# Tuning a minibinder against dihydroneopterin aldolase

The starting design is a 92-residue minibinder whose third, fourth and fifth helices rest on bacterial 7,8-dihydroneopterin aldolase.

Target sequence: MTDRLLLDDVRFYGQHGVTPAEREVGAWYSVDAELGIDLSAACVSDDLAATIDYHRVAQRIVEIGTGPPVNLIERLAGMIAESLLREFPARDVRVRVRKLTPPLGFIGTPGVELMRTR

Starting binder: MTIRAKAVKYYEEMKKNLGRYPEEIKERFRRAVRKYMNPNASEDRADLFLEQFLRIGEKLEKKSEEEAEKFIKDYNEEYIRTLIKVAKEALR

Computed backbone of the complex, before any changes:
């Protein structure tokens, strides 16, 4: 099965980072998520109960991202992936977290991408 | 003028100008971001740096010079100096 629910560019301002000063300032983050689920029934029935409600997925990502700070974006991505697998009927997830305003003017966008399966 | 004093000055001026000329100031800030930080920066990403600059300015305003000096050193002095330069350019 290859059906996936997609959320791109879910944004929040989070207080994550290794140093106290970095945590105090915070940064903008972007999260992309893919949730593996069989969408065959929802495609026919037009029933929300046959799919994953992407509004609730986005809300959950923002709640985690604006919650208690962590040191690493790896940890943030892991927490999001764990929560999405636990709280929604997804067989697998892919999570990409990017820090959009890192305190490094000379690099692009640091990020991590991980995959987790039930 | 200390880094704190510059940051607070341009933070306050930026707030005032955004209140009066939001579209023009945003566009000027975007150009300055492309000039001093990343020539390929999107308008959207540049606007995020503007918001972060305002947050940094607000925090520095609430610190003594001694606290700010320690904070700037612990955070990233070069980055703060660059944001100040971008803000100054946008307000010129």
């Amino acid at each position: 099965m290859t059906d996936r629910l997609l959320l791109d560019d879910v944004r929040f301002y989070g207080q994550h980072g290794v140093t106290p000063a970095e945590r105090e300032v915070g940064a903008w983050y972007s999260v992309d998520a893919e949730l593996g689920i069989d969408l065959s029934a929802a495609c026919v029935s037009d029933d929300l109960a046959a799919t994953i409600d992407y509004h609730r997925v986005a809300q959950r990502i923002v709640e985690i991202g604006t919650g208690p700070p962590v040191n690493l974006i790896e940890r943030l991505a892991g927490m999001i992936a764990e929560s999405l697998l636990r709280e929604f009927p997804a067989r697998d997830v892919r999570v990409r977290v990017r820090k959009l305003t890192p305190p490094l003017g000379f690099i692009g966008t640091p990020g991590v991408e991980l995959m987790r399966t039930r | 003028m200390t880094i704190r004093a510059k940051a607070v000055k341009y933070y306050e001026e930026m707030k005032k100008n955004l209140g009066r000329y939001p579209e023009e100031i945003k566009e000027r800030f975007r150009r300055a971001v492309r000039k001093y930080m990343n020539p390929n920066a999107s308008e959207d990403r540049a606007d995020l740096f503007l918001e972060q600059f305002l947050r940094i300015g607000e925090k520095l305003e609430k610190k003594s010079e001694e606290e700010a000096e320690k904070f700037i050193k612990d955070y990233n002095e070069e980055y703060i100096r660059t944001l100040i330069k971008v803000a100054k350019e946008a307000l010129r």

Binder helix 3 crosses the target's strand residues Arg11, Tyr13 and Trp28 and its loop near Leu100. Helix 4 meets the target helix carrying Ala21 and Val25, and helix 5 reaches target Pro103.

Nothing here was made or measured: all structures and binding outcomes are computed. Each variant is compared with the template, the best design so far. Substituted residues belong to the binder, and their contact partners to the target.

## 1. K63F/Y75M

Q: Lys63 forms a salt bridge with target Glu24, and Tyr75 packs against Ala21, Glu22, Val25 and Pro103. Would K63F/Y75M hurt the binder's grip?

A: Yes, it is predicted to weaken binding. Phe63 only grazes Glu24, which now pairs with binder Lys59, and Met75 keeps just Ala21 and Val25. Either loss could be responsible.

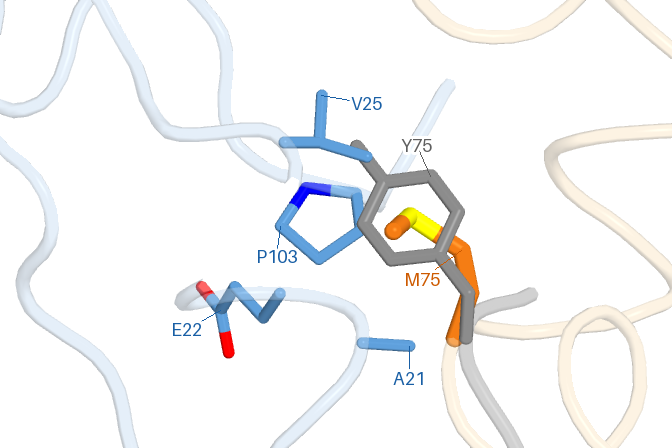
Y75M beside target Ala21, Glu22, Val25 and Pro103, with the old side chain gray, the new one orange and the target blue. Only one of the repeated predictions is pictured each time, with dashes for its possible hydrogen bonds; a bond that most other predictions lack is treated as absent in the text.

## 2. R55E/F71Y/D74Q

Q: Arg55 rests on target Tyr13, Phe71 on Ala21, Glu24 and Val25, and Asp74 on Ala21. Does R55E/F71Y/D74Q strengthen, weaken or preserve binding?

A: It weakens it greatly, by this estimate. No reliable binding arrangement emerges, so contacts cannot identify the cause.

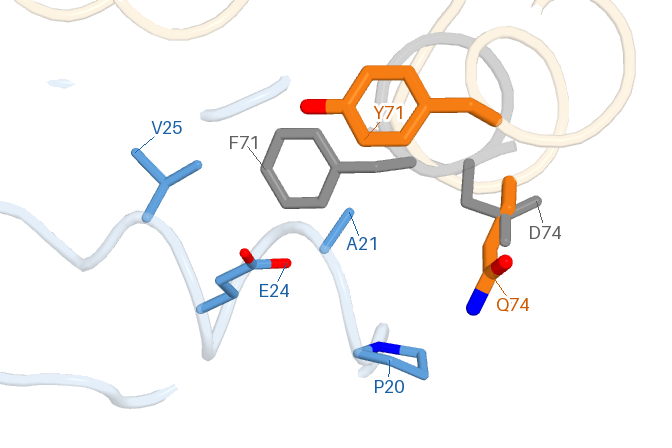
F71Y and D74Q near target Pro20, Ala21, Glu24 and Val25.

## 3. L48I/R55S/Y75K

Q: Leu48 lies against target Trp28 and Leu100, Arg55 against Tyr13, and Tyr75 between the target's helix and Pro103. Would you expect L48I/R55S/Y75K to help engagement?

A: No, it should hinder it severely. The binder's placement becomes uncertain. Lysine may suit Tyr75's largely nonpolar site poorly, but its effect is not isolated.

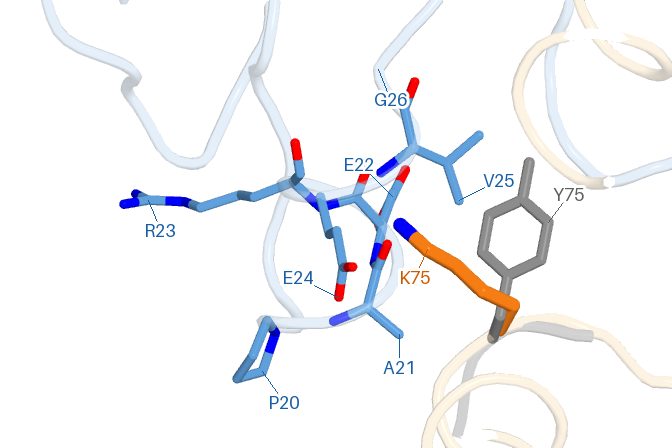
Y75K, overlaid on the template's pose, near target Pro20 through Gly26.

## 4. R45E/D74W

Q: Arg45 hydrogen-bonds to target Thr109 and the backbone of Leu100 and Gly108, while Asp74 touches Ala21. Is R45E/D74W stronger or weaker?

A: Much weaker, in the model. Glu45 has no lasting contact, and Trp74 merely brushes Thr19 and Ala21. Glutamate cannot donate hydrogen bonds to backbone carbonyls as arginine can, which probably contributes.

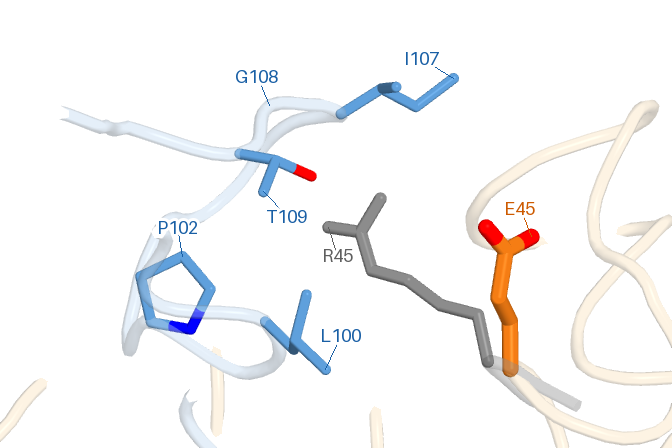
R45E beside target Leu100, Gly108 and Thr109.

## 5. F49H/R55Y

Q: Phe49 leans on target Thr101, and Arg55 on Tyr13. Would the binder bind better or worse after F49H/R55Y?

A: Far worse, the prediction suggests. Tyr55 keeps Tyr13, but His49 hardly reaches Leu100 or Thr101, and binder Arg45 and Lys59 lose their hydrogen bonds to the target's backbone. A polar ring at 49 may unsettle the neighboring contacts.

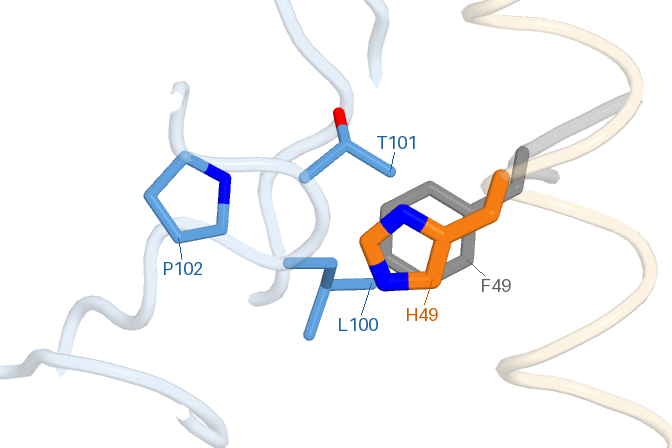
F49H near target Leu100, Thr101 and Pro102.

## 6. Q52V

Q: Gln52 packs against target Val25 and hydrogen-bonds to Gly26's backbone and to Thr101. Is Q52V a better, worse or equivalent binder?

A: A better one, as computed, and it becomes the template. Val52 simply packs against Thr101. A compact, helix-compatible nonpolar group may fit here more easily than an amide, whose hydrogen bonds must repay the cost of shedding water.

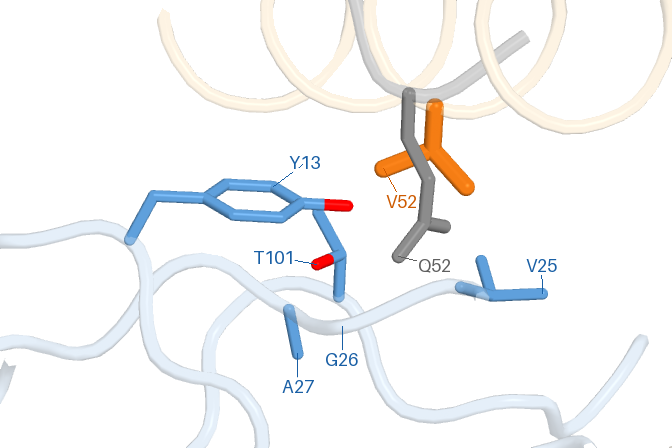
Q52V among target Tyr13, Val25, Gly26 and Thr101.

## 7. E51D/K59F/Y75L

Q: Glu51 hydrogen-bonds to and packs on target Trp28, Lys59 touches Glu24, and Tyr75 spans Ala21, Glu22, Val25 and Pro103. Would E51D/K59F/Y75L hurt the grip?

A: No, predicted binding holds about steady, and the template stays. Asp51 and Leu75 keep their predecessors' partners, and Phe59 adds Val25, though binder Asp74 loses Ala21. Position 75 apparently need not be aromatic.

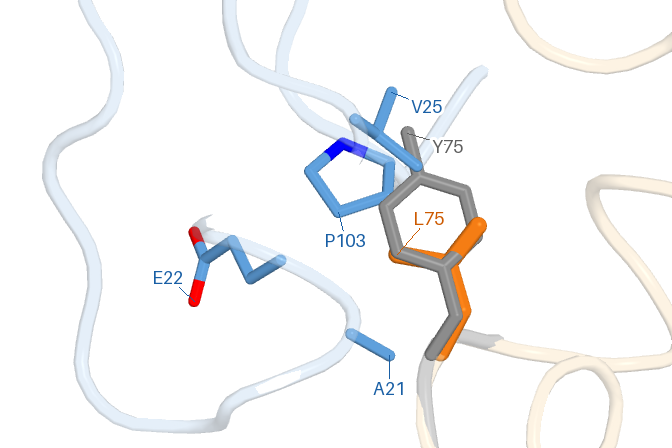
Y75L beside target Ala21, Glu22, Val25 and Pro103.

## 8. D74F

Q: Asp74 packs against target Ala21 and hydrogen-bonds to its backbone. What is your best estimate for D74F?

A: It weakens binding, by this estimate. Phe74 only skims Thr19 and Ala21. Aspartate can accept a hydrogen bond from exposed backbone near the start of a helix, a role phenylalanine cannot fill.

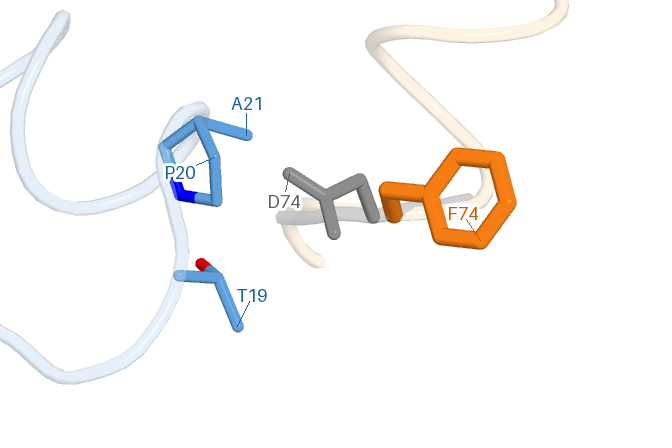
D74F near target Thr19, Pro20 and Ala21.

## 9. E43A/K63R/Y79F

Q: Glu43 has no stable target contact, Lys63 pairs with target Glu24, and Tyr79 covers Pro103 and Leu104. Would you expect E43A/K63R/Y79F to help?

A: Yes, it should help, and all three substitutions enter the template. Ala43 makes no lasting contact, Arg63 and Phe79 keep the same partners, and binder Lys59 gains a salt bridge to Glu24. Better charge pairing may contribute, but no single substitution can be credited.

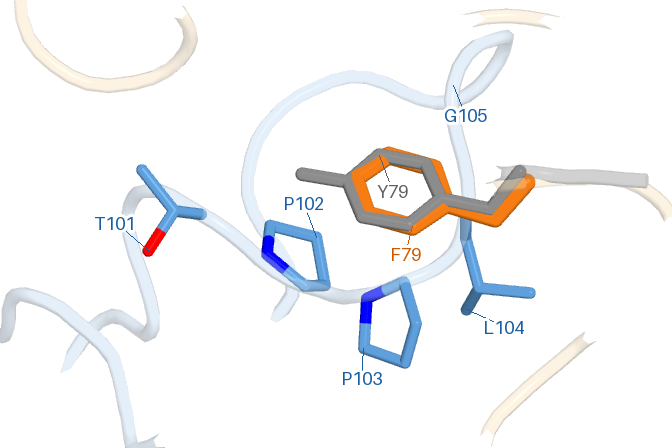
Y79F beside target Thr101 through Gly105.

## 10. L48F/D74S/F79L

Q: Leu48 contacts target Trp28 and Leu100, Asp74 hydrogen-bonds to Thr19 and Ala21, and Phe79 covers Pro103 and Leu104. Stronger or weaker for L48F/D74S/F79L?

A: Much weaker, by prediction. Phe48 adds Arg11 and Leu79 adds Gly105, while Ser74 keeps only its backbone bond to Thr19. Losing Ala21, or crowding at 48, may outweigh the extra contacts.

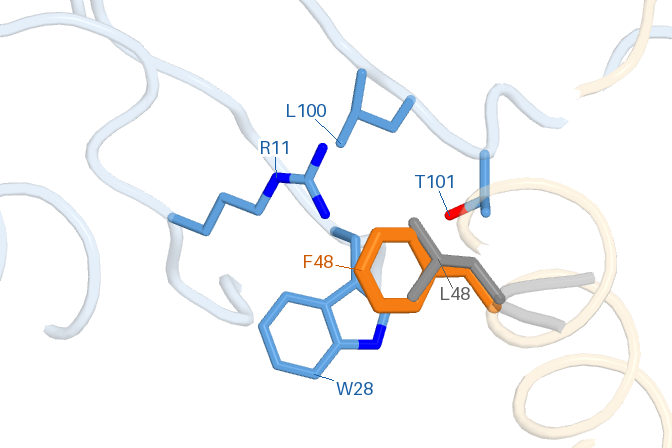
L48F among target Arg11, Trp28, Leu100 and Thr101.

## 11. A41Y

Q: Ala41 sits in a binder loop with no regular target contact. Would binding be better or worse after A41Y?

A: Neither; it should be similar, so the template stands. Tyr41 hydrogen-bonds to the backbone of target Ile107 and Gly108 and packs against Gly108. Such peripheral contacts may do little more than replace water.

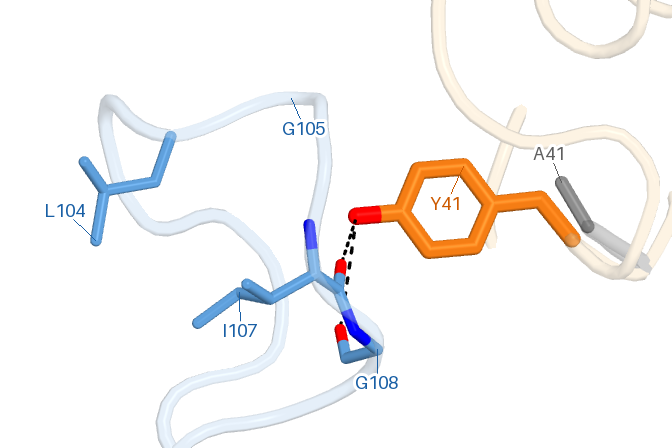
A41Y near target Leu104, Gly105, Ile107 and Gly108.

## 12. F49I/F79Y

Q: Phe49 rests on target Thr101, and Phe79 on Pro103 and Leu104. Is F49I/F79Y better, worse or equivalent?

A: Better, as modelled, and both substitutions carry forward. Ile49 scarcely touches Thr101, the restored Tyr79 extends to Gly105, and binder Arg45 now packs against Leu100. The pair may seat the binder more comfortably on this loop, though their shares are unknown.

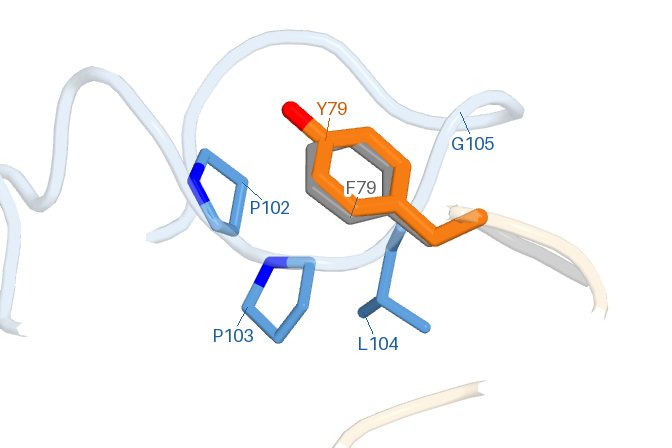
F79Y beside target Pro102 through Gly105.

## 13. R63I/Y75H/Y79L

Q: Arg63 pairs with target Glu24, Tyr75 links the target's helix to Pro103, and Tyr79 covers Pro103 through Gly105. Would R63I/Y75H/Y79L hurt the grip?

A: Yes, predicted binding falls sharply. The model finds no dependable pose. Removing a salt bridge while altering both rings on Pro103 may be too much at once.

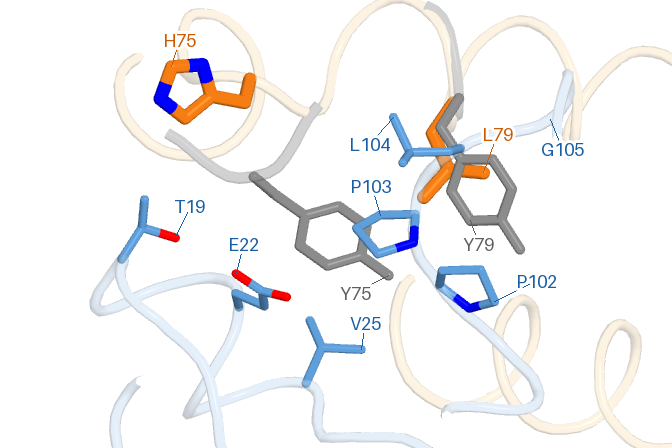
Y75H and Y79L, overlaid on the template's pose, near target Glu22, Val25 and Pro103.

## 14. R45T/K59H

Q: Arg45 packs on target Leu100 and hydrogen-bonds to its backbone and to Thr109, while Lys59 touches Glu24. Does R45T/K59H strengthen, weaken or preserve binding?

A: It weakens it greatly, by this estimate. His59 hydrogen-bonds to Glu24 and adds Val25, but Thr45 makes no stable contact. Threonine is probably too short to reach the loop, echoing the loss of arginine in variant 4.

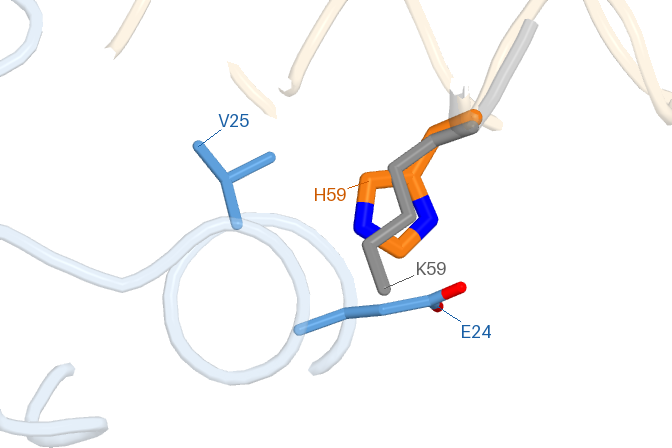
K59H beside target Glu24 and Val25.

## 15. E51I/V52A/D74E

Q: Glu51 engages target Trp28, Val52 packs on Thr101, and Asp74 bonds to Thr19 and Ala21. Would you expect E51I/V52A/D74E to help?

A: No, it should hinder engagement badly. Ile51 and Ala52 all but lose their partners. Glu74 keeps the Ala21 bond and packs along Thr19 through Ala21, but loses the Thr19 bond. The thinner contact along binder helix 3 is a plausible cause.

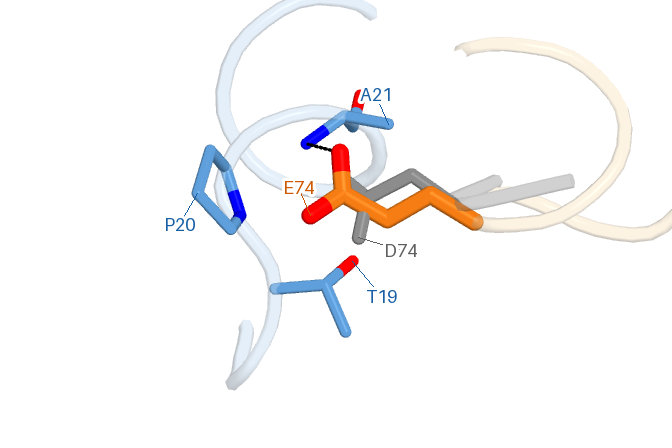
D74E near target Thr19, Pro20 and Ala21.

## 16. R55V

Q: Arg55 hydrogen-bonds to and packs against target Tyr13. Is R55V stronger or weaker?

A: Neither; predicted binding is about equal, and the template stays. Val55 trades Tyr13 for Val25, and binder Phe71 regains Glu24. The Tyr13 contact appears replaceable.

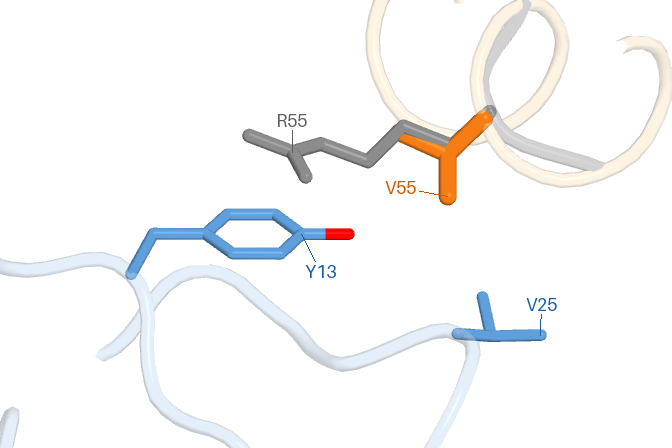
R55V with target Tyr13 and Val25.

## 17. E27R/L48E/I84A

Q: Binder Glu27 and Ile84 make no persistent target contact, while Leu48 packs against target Trp28 and Leu100. Better or worse after E27R/L48E/I84A?

A: Far worse, the computation suggests. Glu48 gains a salt bridge with Arg11 and keeps Trp28, but loses Leu100. Charge probably suits this nonpolar patch poorly, though Arg27 and Ala84, both still without target contacts, could affect the binder's fold.

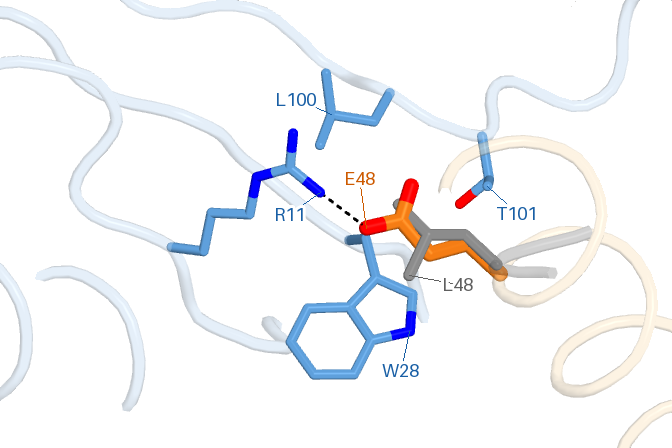
L48E among target Arg11, Trp28, Leu100 and Thr101.

## What this target wants

The best design is variant 12, which differs from the start by E43A/F49I/Q52V/K63R. It is predicted to bind far better, with a confidently modelled interface.

Final binder: MTIRAKAVKYYEEMKKNLGRYPEEIKERFRRAVRKYMNPNASADRADLILEVFLRIGEKLEKRSEEEAEKFIKDYNEEYIRTLIKVAKEALR

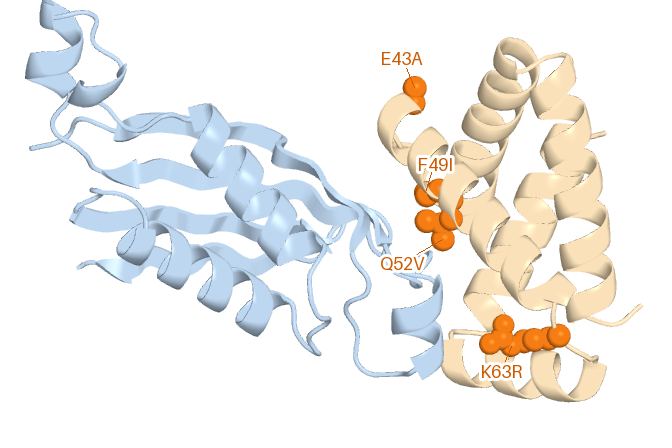
The final complex, with the target pale blue, the binder pale orange and side chains changed from the start as orange spheres.

The predictions favor a nonpolar center: binder Leu48 on target Trp28 and Leu100, Val52 on Thr101, and Ile49 nearby. They also favor Phe71 and a sizable hydrophobic residue at 75 on the target's helix, and an aromatic at 79 over Pro103.

Around this center, they favor binder Arg45 reaching the target's Leu100 loop, Asp74 at the Ala21 backbone, an acid at 51 beside Trp28, and a positive charge at 63 for Glu24. Binder Asp44 pairs with target Arg11 but was never varied. Positions 41, 55 and 59 seem more tolerant.

The models argue against replacing Arg45, placing a bulky ring at 74, or putting polar residues at 48, 49 or 75, although most of that evidence comes from combined substitutions. Extra contacts alone do not ensure better predicted binding.